A nanobody against a PTS EIIB type-3 domain

The target is a PTS EIIB type-3 domain-containing protein from Erysipelotrichales, and the sequence used may be just one domain of it.

Target sequence: MLVYICCATGNTSSMFCKQIQKASSREQIYVEEIHELGTHLEDALRENDLVLAYGSAEIIDEKFIRRYHFEYHMQAIWLAPQMRYLKDSMKKKLNCFDIPIYIIDMKTFGKMNGKQALQDILDAMI

The binder is a nanobody of 113 residues, numbered sequentially along its chain rather than by an antibody scheme.

Starting sequence: QVQLQESGGGLVQPGGSLRLSCAASGTVSLINQKGWYRQAPGKERELVASILTKRNIEYAESVEGRFTISRDNVKNTLYLQMNSLKPEDTAMYYCRDEKSGSWGQGTQVTVSS

Folding the sequences together gives this model.
Amino acid sequence: MLVYICCATGNTSSMFCKQIQKASSREQIYVEEIHELGTHLEDALRENDLVLAYGSAEIIDEKFIRRYHFEYHMQAIWLAPQMRYLKDSMKKKLNCFDIPIYIIDMKTFGKMNGKQALQDILDAMI
Amino acid sequence: QVQLQESGGGLVQPGGSLRLSCAASGTVSLINQKGWYRQAPGKERELVASILTKRNIEYAESVEGRFTISRDNVKNTLYLQMNSLKPEDTAMYYCRDEKSGSWGQGTQVTVSS
């Protein structure tokens, strides 16, 4: 399952993804920057339960998704709470895909609570 | 290693309902794609329903609108609710963990008057 965790630049979302990976006891979780993931996506999905891509919220549009064939694999986008204002514009830009957009809970993101974040992903999507 | 065990099959009249269960044990991941398959005598095994997320669910055309796949993440159990059963639904039903490639032993569903 491919999920995109994004913030302004990708730095905070990278740290957040690593906390989710560290908190997992059952799930094999792979973490990668979204541009780097595009060259080995199928192998990462085959070898892992959850693939967490991180990056900037601003880079994702229809052209970007189609370039890496993410439309066949990306199950959700999770926005940092500080990027909440982008949700509606992102939904419009991506309306040709059926990719839900969630907002990361502010307390969970602010505390880098990887365990709660993993639980929130499971509850919303599984 | 994942071990799967189906239950809930049986004999039912046309138009009846059954709920199949698939209990998973071992190194179970909640996130992996899971599926129900069926095989009638002399036929190839076919996909009936698959689930990856709440929004990523697929059904065979022949069962869409009548069958519902679901899961209980606490019990590590996959379900298939089968409504409006037809004689054509008679088969051995199997669950599969798609990532491990593991199969259950199967449960027989027979739809007959």
């Amino acid at each position: 399952m491919l999920v995109y965790i994004c913030c302004a630049t990708g730095n905070t979302s990278s740290m957040f993804c690593k906390q989710i990976q560290k908190a997992s006891s059952r799930e094999q979780i792979y973490v990668e920057e979204i541009h780097e993931l595009g060259t080995h996506l199928e192998d990462a999905l085959r070898e892992n339960d959850l693939v967490l891509a991180y990056g900037s919220a601003e880079i994702i549009d229809e052209k970007f998704i189609r370039r890496y064939h993410f439309e066949y694999h990306m199950q959700a986008i999770w926005l940092a709470p500080q990027m909440r204002y982008l949700k509606d514009s992102m939904k419009k830009k991506l309306n040709c895909f059926d990719i839900p957009i969630y907002i990361i809970d502010m307390k969970t993101f602010g505390k880098m609570n990887g365990k709660q974040a993993l639980q929130d992903i499971l509850d919303a999507m599984i | 290693q994942v071990q799967l065990q189906e239950s809930g099959g049986g004999l039912v009249q046309p138009g009846g309902s059954l709920r199949l269960s698939c209990a998973a044990s071992g190194t179970v991941s909640l996130i992996n794609q899971k599926g129900w398959y069926r095989q009638a005598p002399g036929k190839e095994r076919e996909l009936v329903a698959s689930i990856l997320t709440k929004r990523n669910i697929e059904y065979a055309e022949s069962v869409e609108g009548r069958f519902t796949i679901s899961r209980d993440n606490v019990k590590n159990t996959l379900y298939l609710q089968m409504n409006s059963l037809k004689p054509e639904d008679t088969a051995m039903y199997y669950c599969r963990d798609e990532k491990s490639g593991s199969w259950g032993q199967g449960t027989q569903v027979t739809v007959s008057s």

The site brings together the target's two ends, M1 and the stretch from L122 to I126, with loops bearing R26, E27, N48, D49, Q75, D98 and P100. At the start, the binder's CDR1 lies against M1, R26, E27, D49, L50 and L122. CDR2 spans M1, Q75, D98, P100 and the last few residues, while CDR3 reaches N48 and D49.

Nothing here has been assayed: all structures and effects on binding are a model's predictions. Each variant is built on the running best and compared with it.

L52->R + K99->N is predicted to impair binding severely. In the starting binder, L52 of CDR2 rests against target Q75, and K99 of CDR3 forms a salt bridge with target D49 and a hydrogen bond to the N48 backbone. Asparagine is too short and lacks the charge to do the same, but the variant has no reliable placement, so its contacts are unknown.

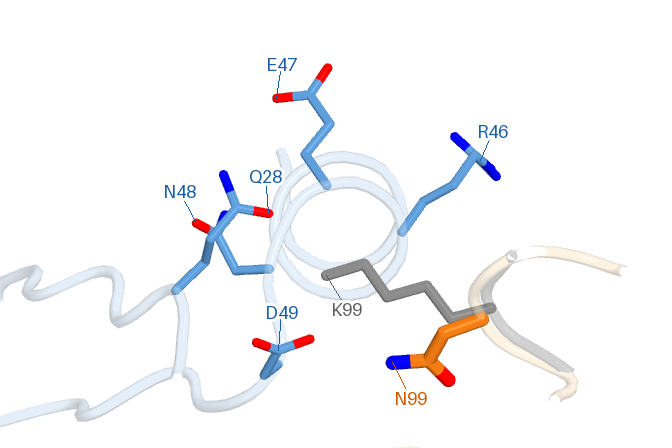
K99->N near target N48 and D49, overlaid on the earlier pose, with the old side chain gray, the new one orange and target residues blue. These views use one predicted model apiece and draw its polar contacts as dashes; only those that persist from model to model count as bonds in the text.

With N32->S + K54->R, the predicted interaction suffers. Shortening binder residue 32 removes its hydrogen bond to target D49. Arginine at 54 keeps lysine's backbone pairing with target M125 and adds hydrogen bonds to the backbone of A124 and I126, but stops packing against A124. Extra hydrogen bonds do not guarantee a better design.

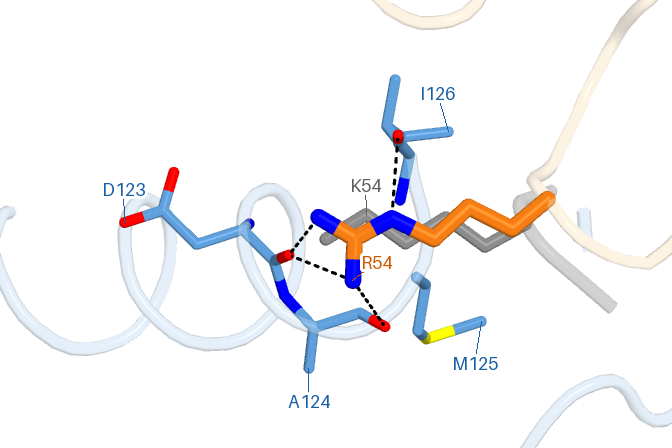
K54->R beside target D123, A124, M125 and I126.

S29->A + R55->L, in the binder's CDR1 and CDR2, is predicted to weaken binding greatly. S29 hydrogen-bonds to target E27 and D49, and R55 pairs its charge with target D98 while lying against P100. The model cannot place the variant with confidence, plausibly because neither nonpolar replacement can satisfy a carboxylate.

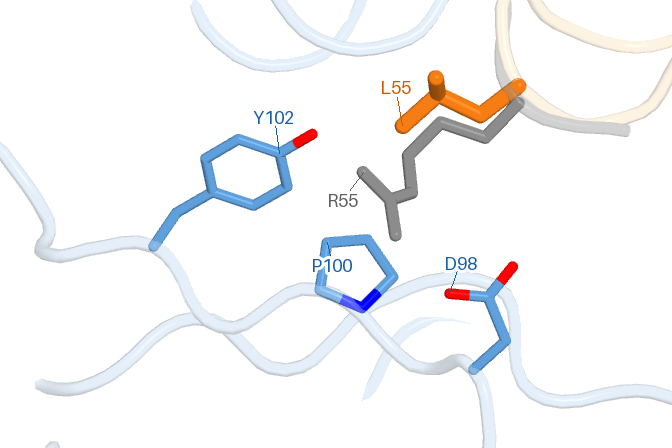
R55->L near target D98 and P100, overlaid on the earlier pose.

The reading on L52->R + K99->I is a predicted loss in affinity. Binder residue 52 shifts from target Q75 to M1, and isoleucine at 99 makes no lasting contact, forfeiting the D49 salt bridge. New hydrogen bonds from binder R55 to the backbone of target Q75 and D98 apparently do not compensate. Both variants with arginine at 52 also lack K99, so the two effects remain entangled.

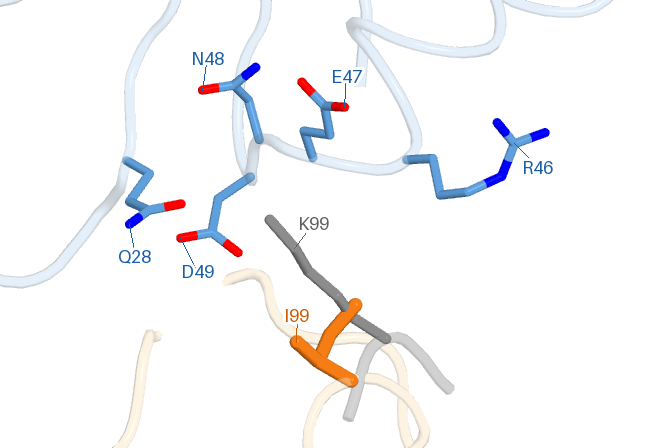
K99->I near target N48 and D49.

Introducing L30->F + L52->I lowers predicted affinity sharply. Binder L30 lies against target R26, with its backbone hydrogen-bonded to E27, and L52 meets target Q75. Both replacements stay hydrophobic, yet no dependable pose emerges. A rigid ring or a branch close to the backbone may fit poorly where leucine fits.

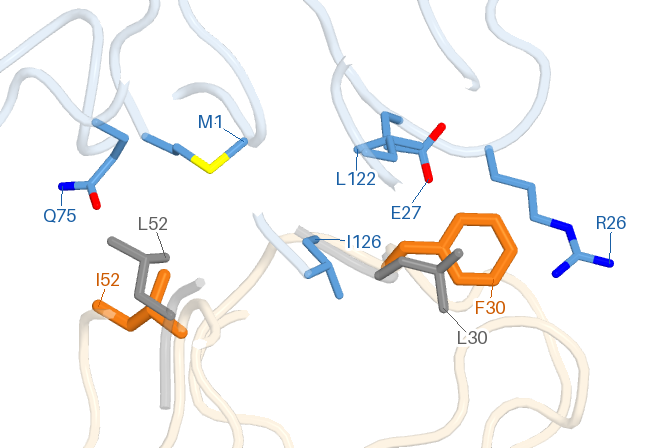
L30->F and L52->I among target M1, R26, E27, Q75 and L122.

Q33->T + L52->F is predicted to improve binding. Binder residue 33 has no steady hold on the target in either form. Phenylalanine at 52 leaves target Q75 for M1, which binder T53 no longer packs against. An aromatic ring is a good partner for methionine, although threonine could also help indirectly by shaping CDR1. This variant becomes the running best.

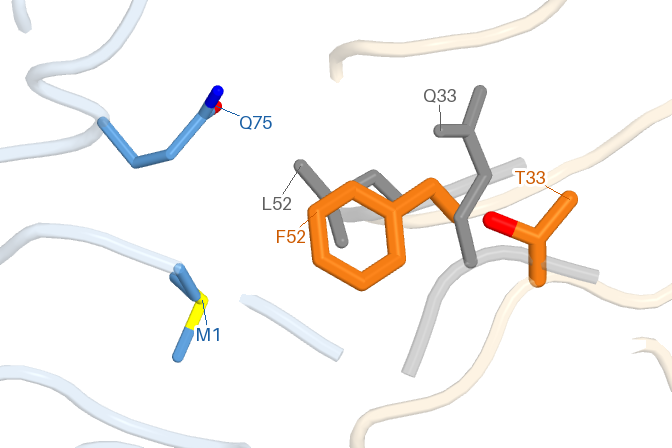
L52->F and Q33->T with target M1 and Q75.

In the S29->P + E58->N variant, the modelled interaction benefits. Binder S29 by now only grazes the target, whereas proline packs against target D49. Its neighbours also engage: L30 meets target R26, and the backbones of L30 and I31 hydrogen-bond to target E27. Proline may hold CDR1 in a useful shape. Residue 58 makes no stable contact, though removing its charge could suit this acidic site. Both edits are carried forward.

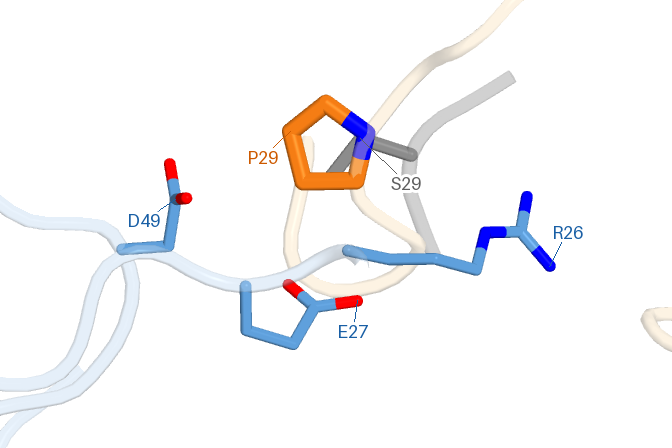
S29->P beside target R26, E27 and D49.

V28->I + K54->R, in CDR1 and CDR2, is expected to weaken binding. Binder residue 28 bonds to target R26 through its backbone, and isoleucine leaves that as it is. Arginine at 54 retains the hydrogen bonds to target D123 and M125 but again gives up packing on A124. Its second appearance in a poorer variant suggests that lysine fits this helix end better.

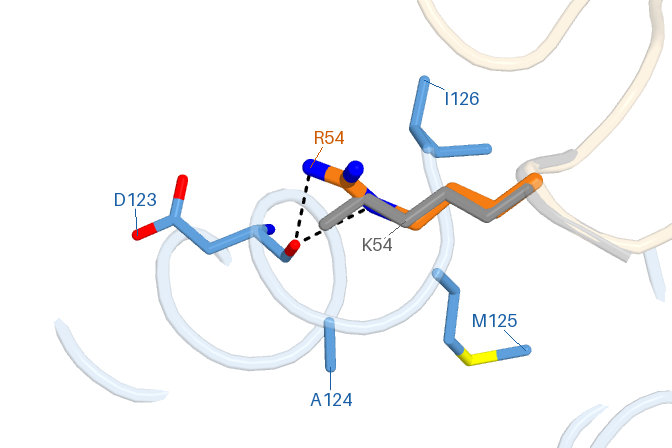
K54->R against target D123 to I126.

For T53->M + R55->Y, the outlook is a steep loss in predicted affinity. Binder T53 only brushes target M1, Q75, M125 and I126, but methionine may need more room than they leave. Tyrosine cannot reproduce the salt bridge from binder R55 to target D98. With no trustworthy pose, both explanations remain inferences.

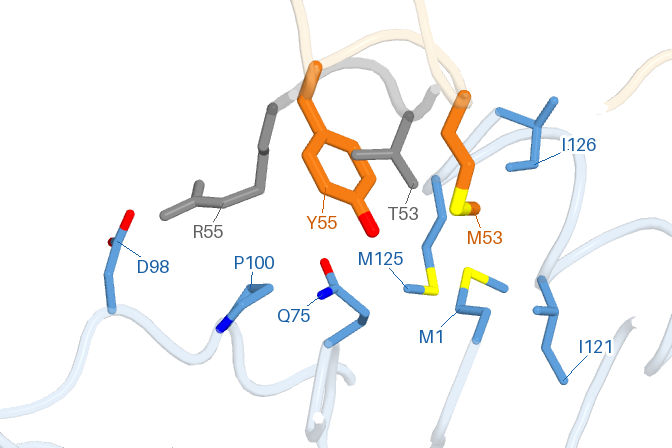
T53->M and R55->Y near target M1, Q75, D98 and M125, overlaid on the earlier pose.

Introducing L30->V + I31->L lowers predicted affinity by a wide margin. Valine at 30 keeps target L122 and gains I126, but loses R26 and the backbone bond to E27. Leucine at 31 touches the same target residues as isoleucine (M1, E27, D49, L50, L122 and I126), yet also loses its backbone bond to E27. Binder P29 leaves target D49, and binder K54 leaves A124. Small changes in branching seem to unsettle the wider interface.

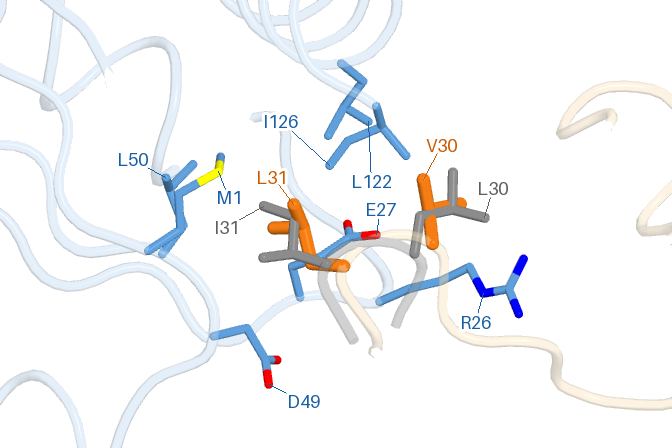
L30->V and I31->L among target M1, R26, E27, L50 and L122.

V28->L + I31->Y is expected to impair binding badly, and the variant finds no convincing position on the target. Binder V28 contributes a backbone bond to target R26, which leucine could in principle keep. I31 is closely surrounded by target M1, L50, L122 and their neighbours, so the bulky tyrosine is the likelier cause.

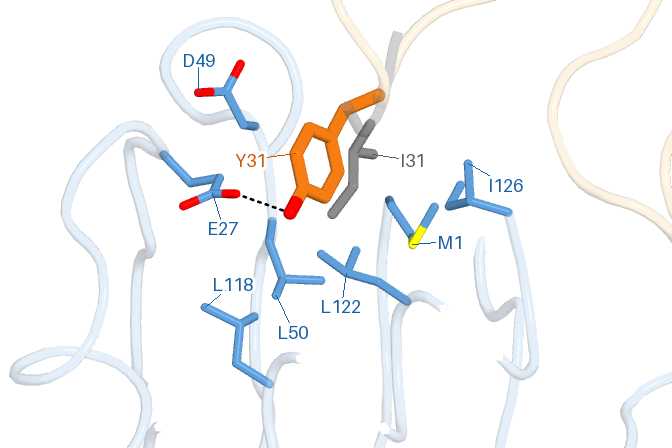
I31->Y among target M1, E27, D49, L50 and L122.

With V28->I + L30->V, the computed interaction suffers. The binder's backbone bonds to target R26 and E27 survive, and valine at 30 still meets target L122, but it no longer packs against R26. The shorter side chain may cover too little surface. The loss is milder than when L30->V accompanies I31->L, which hints that isoleucine at 31 matters.

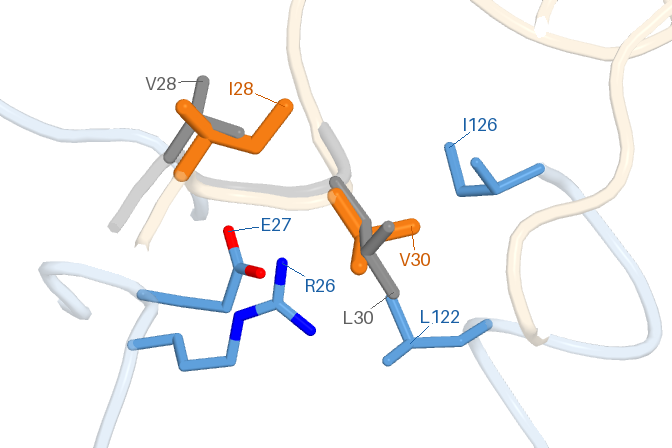
V28->I and L30->V with target R26, E27, L122 and I126.

K54->L + R55->K, both in CDR2, is predicted to weaken binding drastically. Leucine has no amine to offer the backbone of target D123, where binder K54 hydrogen-bonds. Lysine at 55 preserves the charge, but lacks arginine's reach and flat guanidinium for engaging target D98 and P100. The variant's placement is too uncertain to show which matters more.

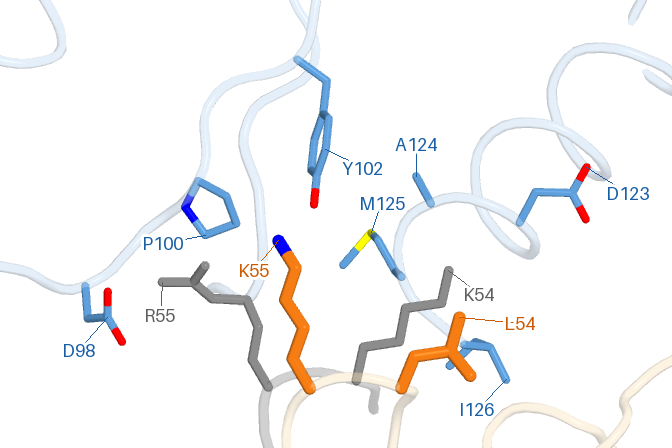
K54->L and R55->K near target D98, P100 and D123 to I126, overlaid on the earlier pose.

The reading on N32->S + F52->L is a predicted gain in affinity. Binder N32 has by now lost its contact with the target, so serine sacrifices no hydrogen bond, unlike before. The restored leucine at 52 returns from target M1 to Q75, and binder T53 settles against Q75 and M125. Binder L30 gains target I126 but releases R26 and E27, while P29 leaves D49. This trade does not clearly explain the gain, but it shows that phenylalanine is dispensable. The variant is the new running best.

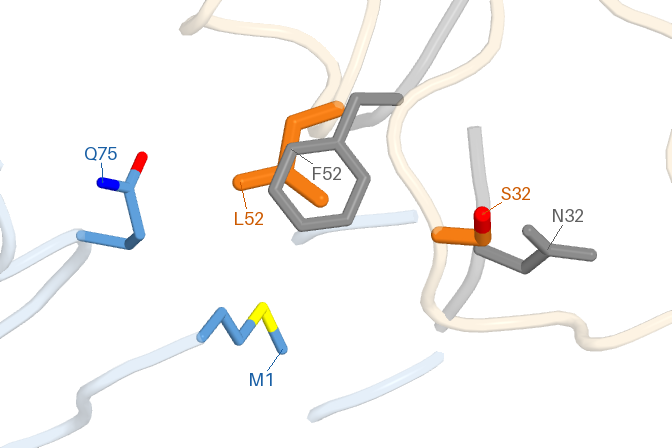
F52->L and N32->S with target M1 and Q75.

Introducing I31->L + K54->I lowers expected affinity markedly, leaving no credible pose. Binder I31 nestles among target M1, E27, D49 and L122, and K54 lies along target D123 to I126. Reshaping the first while removing the amine of the second probably disturbs the grip of both loops.

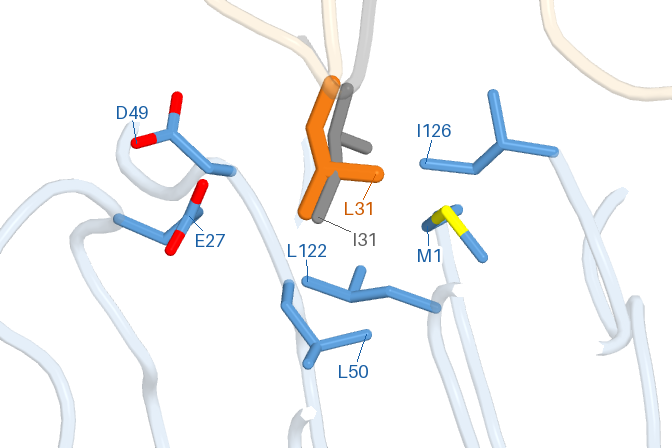
I31->L among target M1, E27, D49 and L122.

V28->W + L30->W is predicted to impair binding severely. Binder residue 28 keeps its backbone bond to target R26. Tryptophan at 30 still meets target L122 and exchanges I126 for R26. These contacts hardly account for so large a loss, though two bulky rings may strain CDR1.

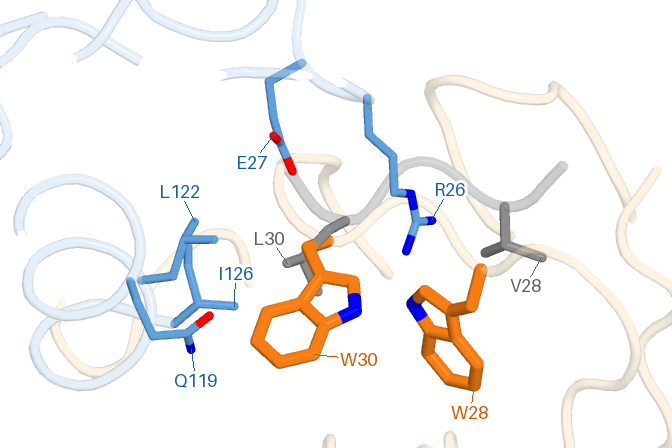
V28->W and L30->W near target R26, L122 and I126.

In the I31->Y + T53->K variant, the predicted interaction suffers greatly, and no firm pose is found. Tyrosine again replaces the binder's enclosed I31. Lysine puts a long, charged chain where the compact T53 meets target Q75 and M125. Either could crowd the interface.

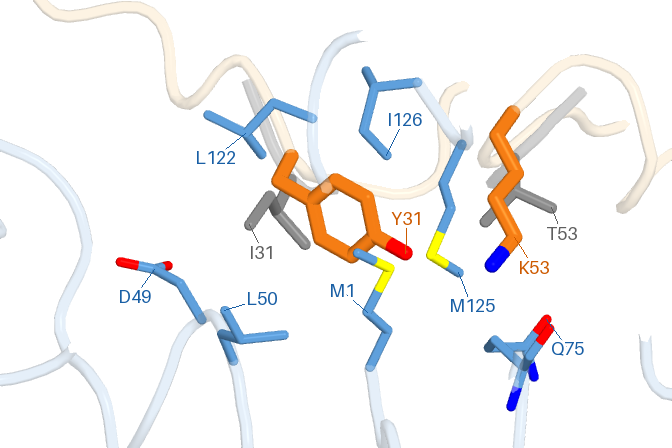
I31->Y and T53->K near target M1, Q75, L122 and M125, overlaid on the earlier pose.

T53->W + K99->I, in CDR2 and CDR3, is expected to weaken binding greatly. Tryptophan probably overfills threonine's space beside target Q75 and M125, while isoleucine cannot keep binder K99's bonds to target N48 and D49. An earlier variant with K99->I still docks, whereas this one has no reliable placement, which casts suspicion on the tryptophan.

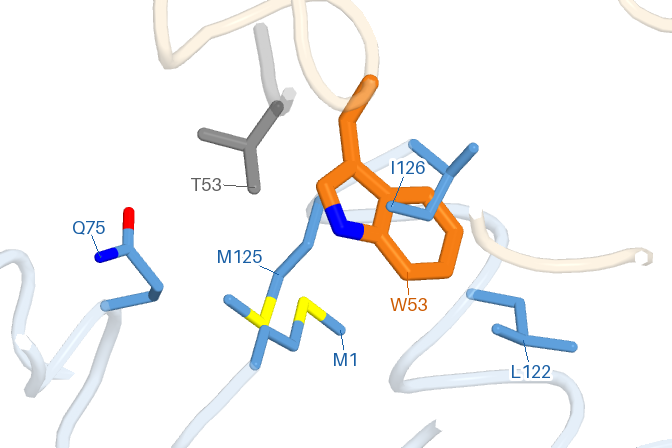
T53->W near target M1, Q75 and M125, overlaid on the earlier pose.

For I31->E + N56->H, the outlook is a large loss in computed affinity. Glutamate would bring a negative charge between target E27 and D49 and against the nonpolar M1 and L122. Histidine may not reproduce the hydrogen bond from binder N56 to target Q75. The model settles on no pose that could confirm either idea.

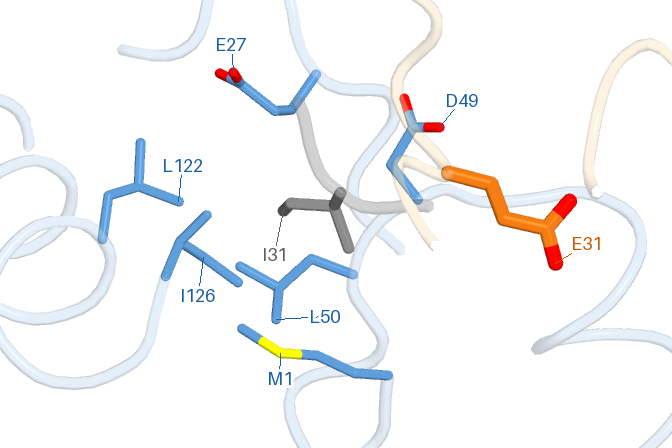
I31->E among target M1, E27, D49 and L122, overlaid on the earlier pose.

The best design overall carries S29->P + N32->S + Q33->T + E58->N, with leucine back at 52. It is predicted to bind far better than the start, with a confidently modelled interface. None of the four new residues holds a steady contact in it, so they may act by adjusting how the loops sit.

Final sequence: QVQLQESGGGLVQPGGSLRLSCAASGTVPLISTKGWYRQAPGKERELVASILTKRNINYAESVEGRFTISRDNVKNTLYLQMNSLKPEDTAMYYCRDEKSGSWGQGTQVTVSS

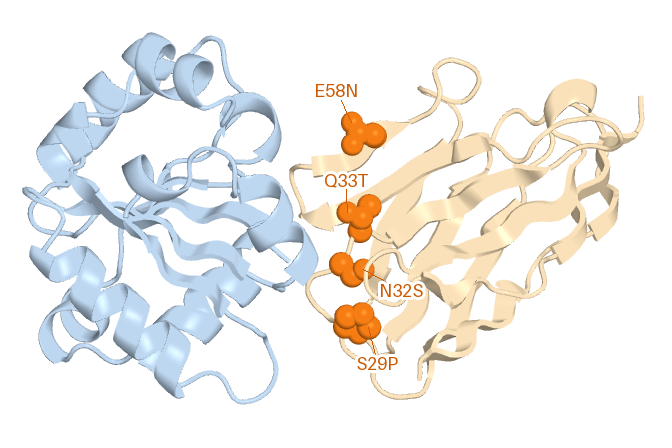
The final complex, with the target pale blue, the binder pale orange and side chains that differ from the start as orange spheres.

The predictions favor a compact hydrophobic contact flanked by positive charges, though paired edits leave each position's share uncertain. In the binder's CDR1, they favor isoleucine at 31 against target M1, E27, D49 and L122, and leucine at 30 against L122 and I126. In CDR2, they favor leucine at 52, a small threonine at 53 and a hydrogen-bonding asparagine at 56, all around target Q75. The preferred charges are binder K54 at the target's D123 to I126, R55 at target D98, and K99 at target N48 and D49. Backbone hydrogen bonds, from binder V28 to target R26 and from framework N73 to target I126, complete the interface.

The predictions disfavor bulky rings at binder positions 30 and 31, an acid at 31, larger side chains at 53, and removal of any of the three positive charges. Even close substitutes, such as leucine for I31, valine for L30 or arginine for K54, appear only in poorer variants. The modelled gains come from editing around these anchors while leaving them intact.